# Designing a minibinder against hydroxyisourate hydrolase

The target was hydroxyisourate hydrolase from Pseudomonadota.

Target sequence: MPGISVHVVDVSRGLPARGMRVEVTRIEPDGTRRRVGGGEIGDGGLLDDGALGRGDGVIAGLYEVELAVGDWFRAQGVDVGQPAFQESIVYRFGHAVPAEHVHLPIKLSPWGVSVWRGH

Starting binder: SDDDEENEALYERYWNAMERALRRLNRIAERIRRRYRRGEISPRELRRGRRAVVLGFMIVDIIFAYLVSRLNR

This is the structural model for those sequences.
């Protein structure tokens, strides 16, 4: 089943990262960057992009998920400085089999991040 | 094909179940925060509740990823 889904949790406070901005891009072989999805993290911590989750625009290639972590923590009232240690997180991954779904759980705090593929 | 349609229906079912579970966990997390702000639970109880909610999020992610992986094959 095709698609990319992203789940973001702030483990320092035990909360979904509701409202965090996320962008998903594909890096074309010629170096061109193509936005394939994005939006805000919803109430349960899932990226609010149903089309991306169903695989719209998902082909084989290199991808990046970019998370606006510094802006989000500052909006939460957490003093992370300017720029924050983790102002943004960019996770690059390969997706060779577009018929297979990729689910990315992301756990983060102001000073750390863990990303994995459950599979 | 019929197999493709069945897999799509199973995916939607798994997705909807995950979304419901994650929203429920968020409501629990919000309740824990509210009780702490009201002085109804201690800082230690807050930390314990946070850890339990984080574990819950992780378990839901693991289950969904496992179920979807069976549809990829």
């Amino acid at each position: 089943m095709p698609g990319i889904s992203v789940h973001v949790v702030d483990v320092s406070r035990g909360l979904p990262a509701r409202g965090m901005r996320v962008e998903v891009t594909r890096i074309e072989p010629d170096g061109t960057r193509r936005r394939v999805g994005g939006g805000e993290i919803g109430d349960g911590g899932l990226l609010d992009d149903g089309a991306l989750g169903r695989g719209d625009g998902v082909i084989a290639g290199l991808y990046e998920v970019e998370l606006a972590v510094g802006d989000w923590f500052r909006a939460q009232g957490v003093d992370v400085g300017q720029p924050a240690f983790q102002e943004s997180i960019v996770y690059r991954f390969g997706h060779a089999v577009p018929a297979e779904h990729v689910h990315l759980p992301i756990k983060l705090s102001p000073w750390g991040v863990s990303v994995w593929r459950g599979h | 094909s019929d197999d493709d349609e069945e897999n799509e229906a199973l995916y939607e079912r798994y997705w909807n179940a995950m979304e419901r579970a994650l929203r429920r966990l968020n409501r629990i997390a919000e309740r824990i925060r509210r009780r702490y702000r009201r002085g109804e639970i201690s800082p230690r109880e807050l930390r314990r509740g946070r850890r339990a909610v984080v574990l819950g999020f992780m378990i839901v992610d693991i289950i969904f990823a496992y179920l979807v992986s069976r549809l990829n094959r």

All structures here were computed rather than measured, so every effect on binding is a prediction.

## Trial 1: E12A+V54A+V68T

In simulations, E12A+V54A+V68T was predicted to bind far less favorably than the parent sequence, here the starting binder. On helix 2, Ala54 still met target Val11, but Thr68 gave up valine's contact with target His101. On helix 1, Ala12 shed only a marginal contact, while Tyr11 lost target His101 and its hydrogen bond to Gly53. Reduced nonpolar packing may have unsettled the interface.

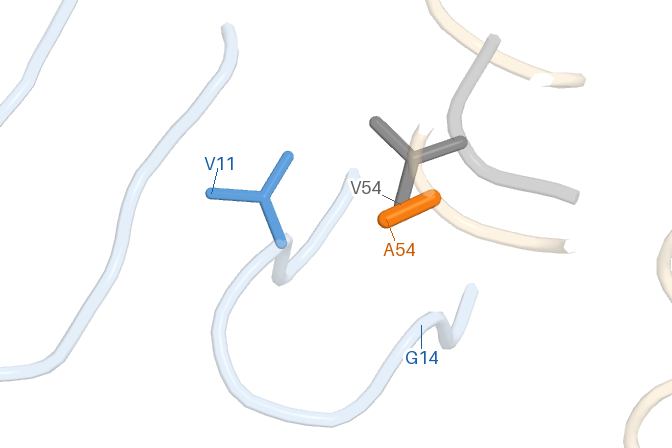
V54A near target Val11 and Gly14, with the old side chain gray, the new one orange and target residues blue. Dashes in these pictures mark polar contacts in a single prediction; the text follows the consensus of the predictions, so the two can differ.

## Trial 2: M18V+E19Q+A65K

Making M18V+E19Q+A65K left predicted binding about level, and the parent sequence stayed. On helix 1, the shorter Val18 lost target His103 and only grazed Leu46, but Gln19 settled against that leucine, possibly compensating. On helix 2, Lys65 kept alanine's contact with target Gly118.

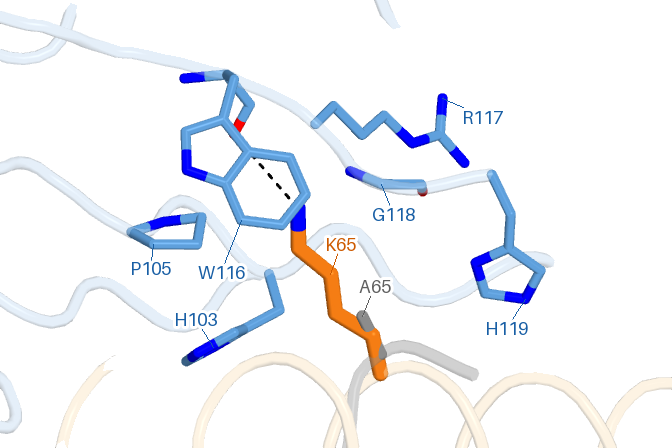
A65K near target His103, Trp116, Gly118 and His119.

## Trial 3: V54P+L71S

V54P+L71S seemed highly unfavorable to modelled binding. The variant could not be placed reliably on the target. In the parent's helix 2, Val54 had rested on target Val11, while Leu71 only brushed Met1. Proline lacks the amide hydrogen that a helix needs, making distortion a plausible cause.

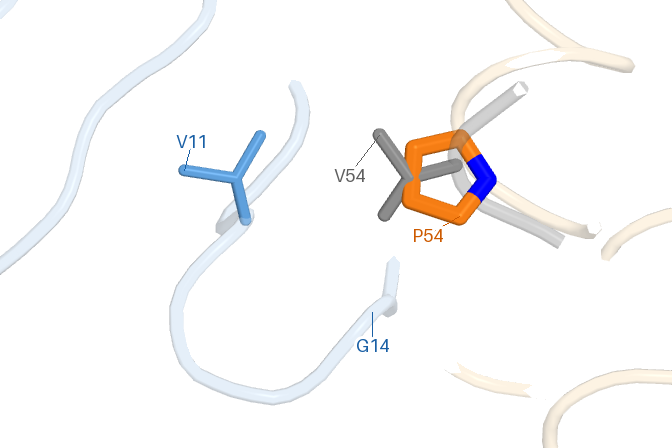
V54P near target Val11 and Gly14.

## Trial 4: W15T+N72W

W15T+N72W was computed to be a looser binder than the parent sequence. On helix 1, the small Thr15 lost the contacts tryptophan had made with target Ser5 and Leu46. At the end of helix 2, Trp72 lay against target Met1, Pro2 and Ala99, replacing asparagine's hydrogen bonds to the Met1 and His101 backbone. The new ring apparently could not replace the old one's packing.

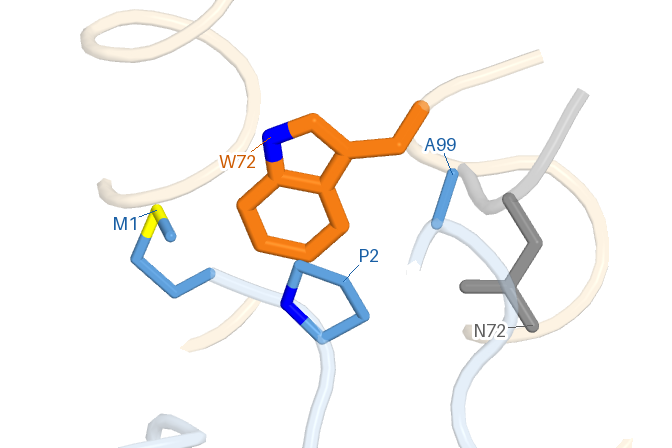
N72W near target Met1, Pro2 and Ala99, with the old binder laid onto the new pose.

## Trial 5: E8S+R33H+V68P

One would expect E8S+R33H+V68P to bind much more weakly than the parent sequence. On helix 1, Ser8 lost target Met1, while His33 removed a positive charge beside target Arg13 and hydrogen-bonded to its backbone. Pro68 shifted from target His101 to His119, and binder Asp61 lost its hydrogen bond to target His103. Proline's strain on helix 2 may have outweighed any electrostatic relief.

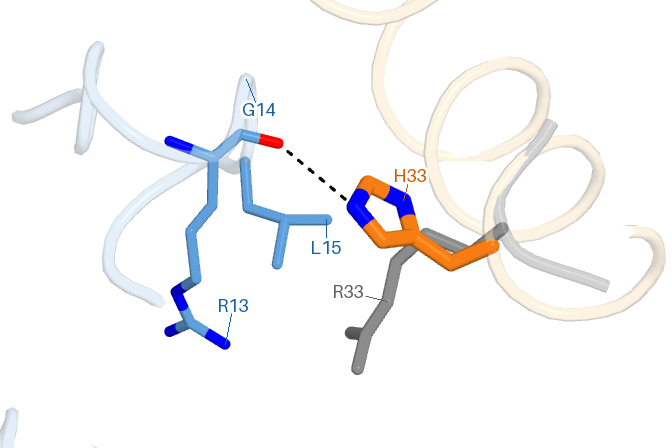
R33H near target Arg13, Gly14 and Leu15.

## Trial 6: V54L+F64Y+N72Q

The V54L+F64Y+N72Q variant was predicted to bind less favorably than the parent sequence. All three substitutions enlarged helix 2 side chains. Leu54 added target Gly14 to its Val11 contact, and Tyr64 added target His101 to His103. Gln72 kept the hydrogen bond to target His101 but lost that to Met1. These contacts did not clearly explain the decline.

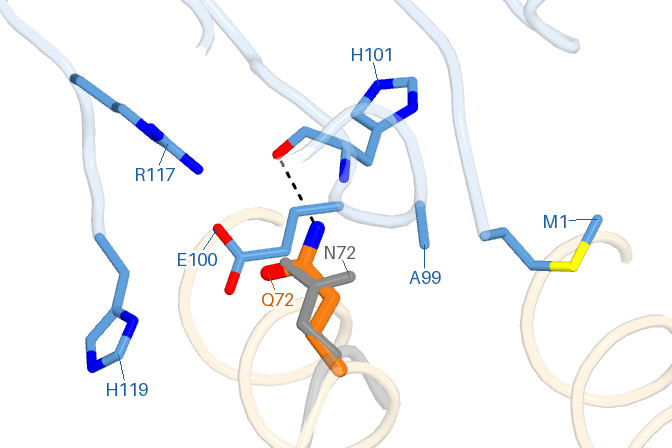
N72Q near target Met1, Glu100 and His101.

## Trial 7: E12D+L22A

Introducing E12D+L22A on helix 1 lowered predicted binding. Asp12, like the glutamate, only skimmed target Arg54. Leu22 had spanned target His7, Gly44 and Leu46, but alanine reached only Gly44. Binder Met18 picked up target His7, yet the missing hydrophobic bulk probably left this patch underfilled.

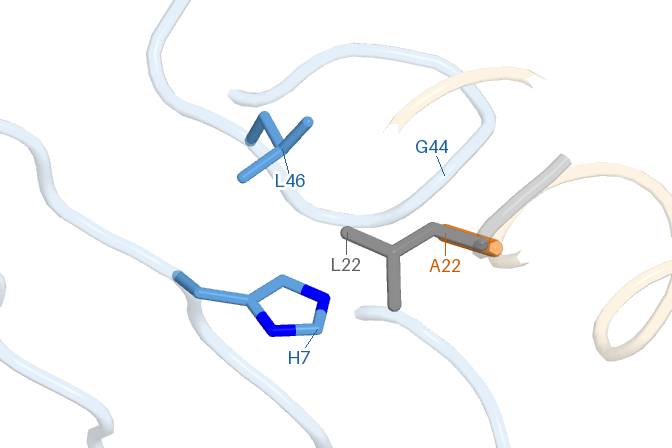
L22A near target His7, Gly44 and Leu46.

## Trial 8: Y11S+W15Y+L22Y

Y11S+W15Y+L22Y appeared strongly unfavorable to computed binding. On helix 1, Ser11 lost tyrosine's links to target Gly53 and His101, and Tyr15 no longer reached target Leu46. Tyr22 kept leucine's partners and hydrogen-bonded to target His103, while binder Asp61 lost target His7. Both the smaller side chains and competition around the histidines could have contributed.

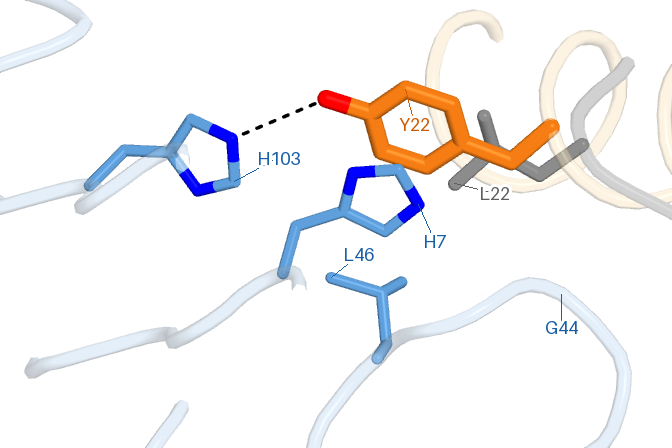
L22Y near target His7, Gly44, Leu46 and His103.

## Trial 9: F57M+F64L

F57M+F64L was predicted to be far looser than the parent sequence. On helix 2, Met57 still touched target His7, Val9 and Pro16, and Leu64 still touched His103, though binder Tyr11 lost target Gly53 and His101. Flat, rigid rings may suit these histidine-bearing surfaces better than aliphatic chains with the same neighbors.

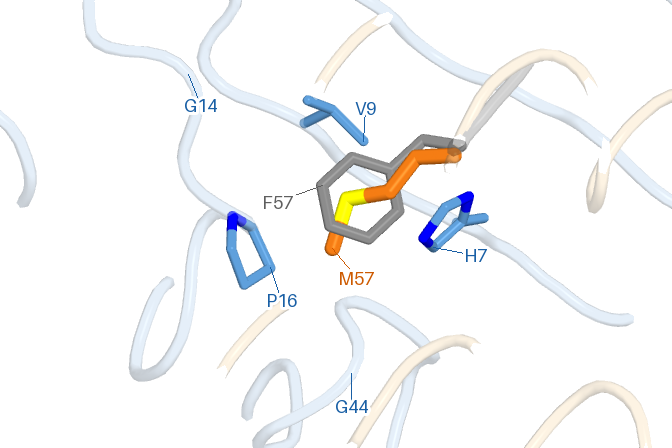
F57M near target His7, Val9 and Pro16.

## Trial 10: E19A+D61M

E19A+D61M would be expected to bind much more weakly than the parent sequence. No trustworthy complex emerged. Glu19 on helix 1 had hardly met target Leu46, whereas Asp61 on helix 2 had hydrogen-bonded to target His7 and His103. Methionine cannot reproduce a carboxylate's bonding, which made D61M the likelier cause.

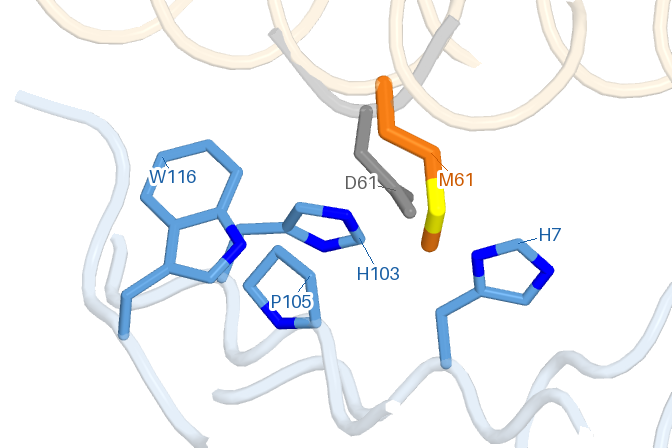
D61M near target His7, His103 and Pro105, with the variant laid onto the earlier design's pose.

## Trial 11: E8K+S69D

In simulations of the complex, E8K+S69D was predicted to bind less favorably than the parent sequence. Lys8 on helix 1 kept the contact with target Met1. On helix 2, Asp69 hydrogen-bonded to target His119, where serine had made no lasting contact. The contacts did not account for the loss.

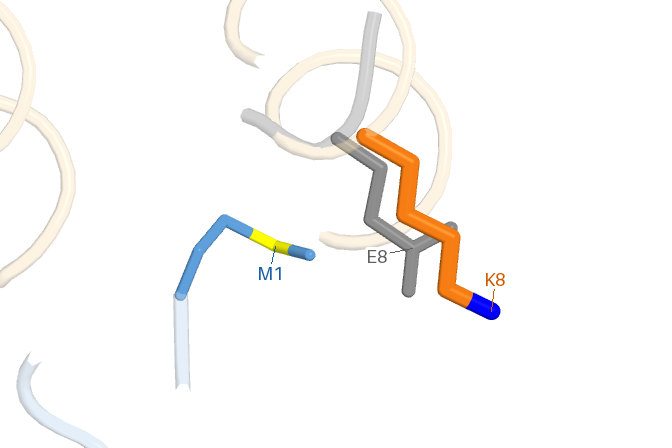
E8K beside target Met1.

## Trial 12: D61W+F64Q

With D61W+F64Q, predicted binding fell sharply. The binder's position became too uncertain to read contacts. On helix 2, a bulky ring had replaced the carboxylate bridging target His7 and His103, and a polar amide had replaced the ring against His103. Disrupting the fit to these histidines was a plausible explanation.

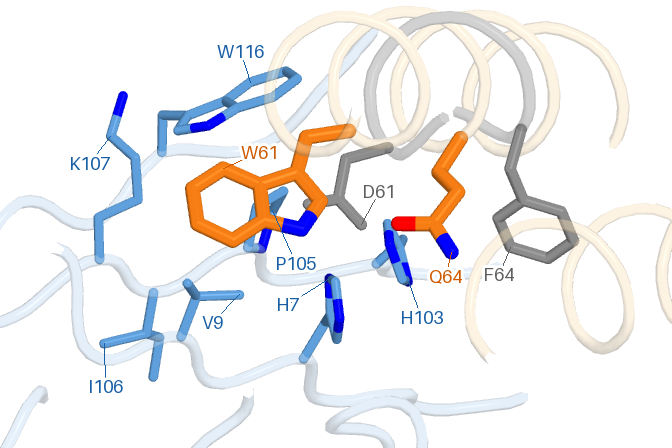
D61W+F64Q near target His7, His103 and Pro105, with the variant laid onto the earlier design's pose.

## Trial 13: R33D+F64L

R33D+F64L looked very unfavorable to predicted binding. On helix 1, Asp33 reversed the charge near target Arg13 but formed no salt bridge and nearly lost Leu15. Leu64 on helix 2 retained target His103. As in trial 9, binder Tyr11 lost target Gly53 and His101, casting suspicion on the shared F64L.

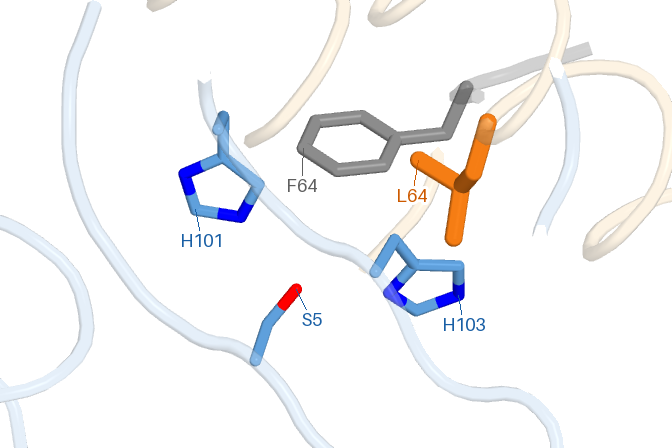
F64L near target Ser5, His101 and His103.

## Trial 14: E8V+E19K+R33W

E8V+E19K+R33W was computed to be a tighter binder and became the new parent sequence. On helix 1, Val8 only grazed target Met1, while Lys19 made a firmer contact with target Leu46 than glutamate had. Trp33 lay against target Arg13 and Leu15 and hydrogen-bonded to the Arg13 backbone, a bond binder Arg50 lost. Trading charge repulsion for a broad ring plausibly helped, although no substitution was tested alone.

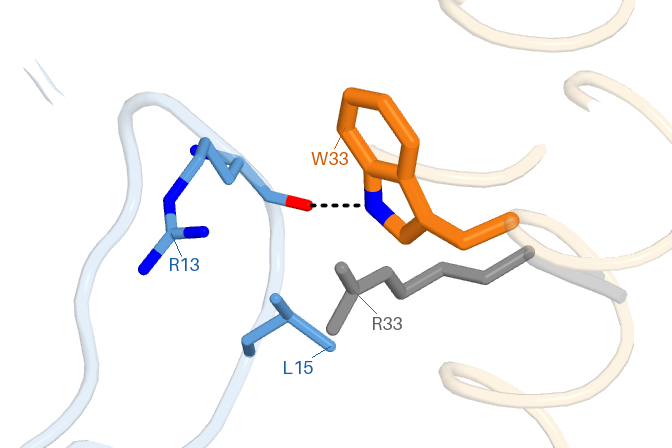
R33W near target Arg13 and Leu15.

## Trial 15: L46F+M58T

One would expect L46F+M58T to bind more tightly than the parent sequence, and both substitutions were carried forward. On helix 2, Phe46 reached target Arg13, which leucine had not steadily touched. Thr58 hydrogen-bonded to target Lys107, which methionine had merely brushed. Binder Trp33 lost its hydrogen bond, but an extra ring beside the arginine and a polar partner for the lysine may have more than compensated.

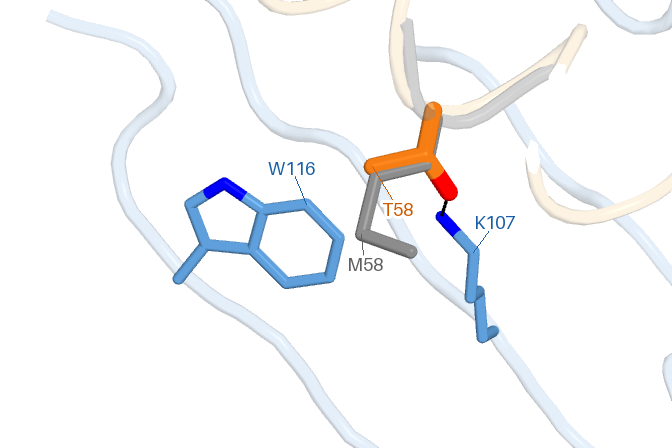
M58T near target Lys107 and Trp116.

## Trial 16: E12D+L22F

In simulations, E12D+L22F was predicted to bind about as favorably as the parent sequence, which was retained. On helix 1, the shorter Asp12 lost the salt bridge that Glu12 by now made with target Arg54. Phe22 kept target His7 and Gly44 but not Leu46. A large nonpolar side chain apparently sufficed there.

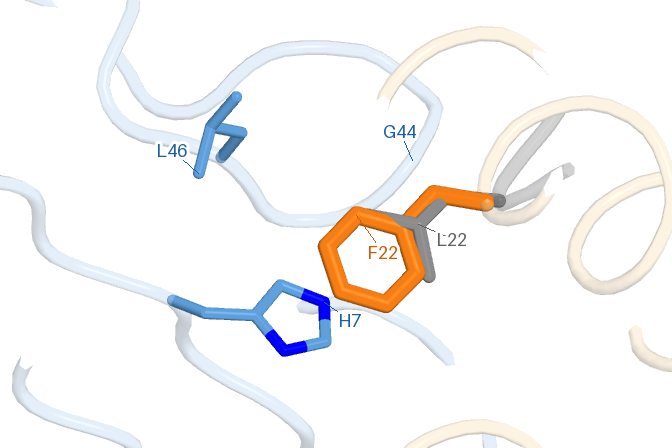
L22F near target His7, Gly44 and Leu46.

## Trial 17: L22K+F46Y+F64W

Making L22K+F46Y+F64W sent predicted binding steeply down. The model found no dependable arrangement. Lys22 put a charge where helix 1 had covered target His7, Gly44 and Leu46. On helix 2, Tyr46 added a hydroxyl to the ring that had met target Arg13, and Trp64 enlarged the ring that had met His103. Charge burial or crowding could have been responsible.

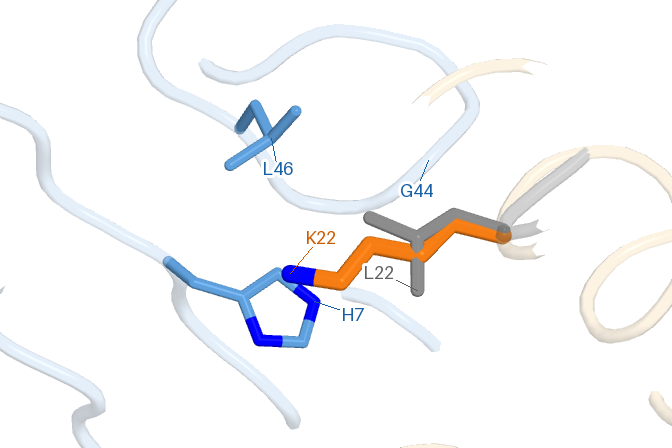
L22K near target His7, Gly44 and Leu46.

## Trial 18: Y11G+L22H

Y11G+L22H seemed unfavorable to modelled binding. On helix 1, Gly11 gave up tyrosine's contacts with target Gly53, Arg54 and His101. His22 preserved leucine's partners and hydrogen-bonded to target His7. That bond apparently could not offset a missing ring, a more polar position 22 and glycine's poor helix propensity.

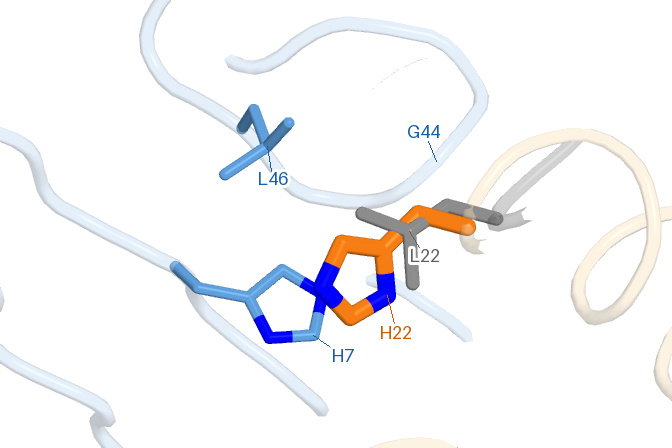
L22H near target His7, Gly44 and Leu46.

## Trial 19: E12D+R24A+N72G

E12D+R24A+N72G was computed to be about on par with the parent sequence, which stayed. On helix 1, Asp12 kept the salt bridge to target Arg54 this time, and position 24 made no steady contact before or after. Gly72 lost asparagine's hydrogen bonds to target Met1 and His101, suggesting that these bonds at the tip of helix 2 were dispensable.

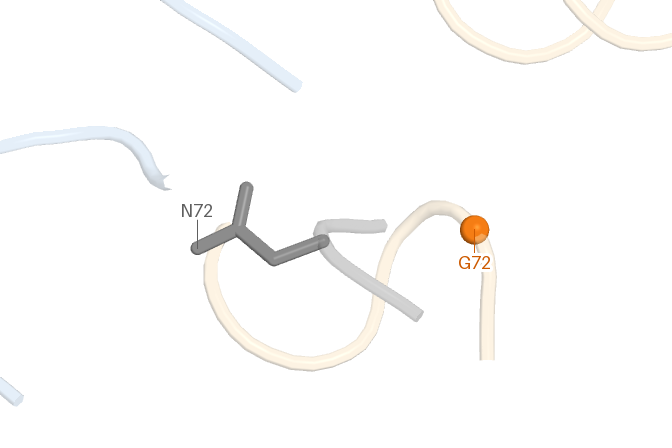
N72G, with the old binder laid onto the new pose and no target residue close enough to draw.

## The final design

The best design came from trial 15 and carried E8V+E19K+R33W+L46F+M58T. It was predicted to bind far better than the starting binder, with a confidently modelled interface.

Final sequence: SDDDEENVALYERYWNAMKRALRRLNRIAERIWRRYRRGEISPREFRRGRRAVVLGFTIVDIIFAYLVSRLNR

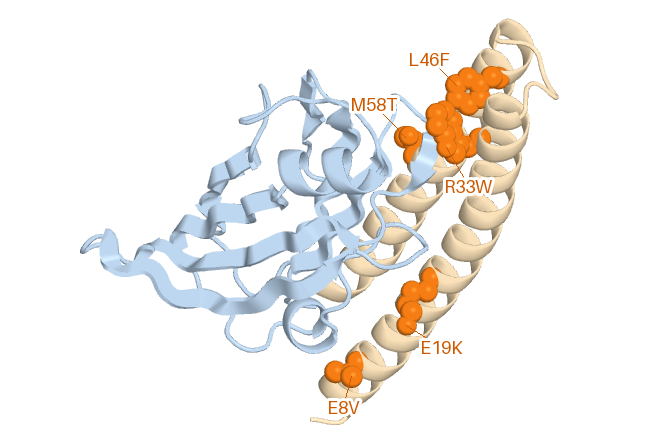
The whole final complex, with the target pale blue, the binder pale orange and side chains differing from the start as orange spheres.

## What this target wants from a binder

Because substitutions always came in groups, the preferences at single positions were inferences. At the center, the predictions favored binder Asp61 bridging target His7 and His103, flanked by Phe57 over target Val9 and Pro16 and Phe64 against His103. Compact valines at binder positions 54 and 68 suited target Val11 and His101.

On helix 1, the predictions favored the rings of Tyr11, near target Gly53 and His101, and Trp15, against target Ser5 and Leu46. Binder position 22 did best with leucine or phenylalanine over target His7 and Gly44.

The predicted gains came with aromatic rings at binder positions 33 and 46 beside target Arg13, Thr58 bonding to target Lys107, and Lys19 against target Leu46. Binder positions 12, 18, 24, 65 and 72 tolerated at least some change.

The predictions argued against proline within helix 2, replacing Asp61 or Phe64, shrinking the rings at positions 11 and 15, and placing small, polar or charged side chains at position 22. An added hydrogen bond gave no assurance of better predicted binding, particularly when packing was lost elsewhere.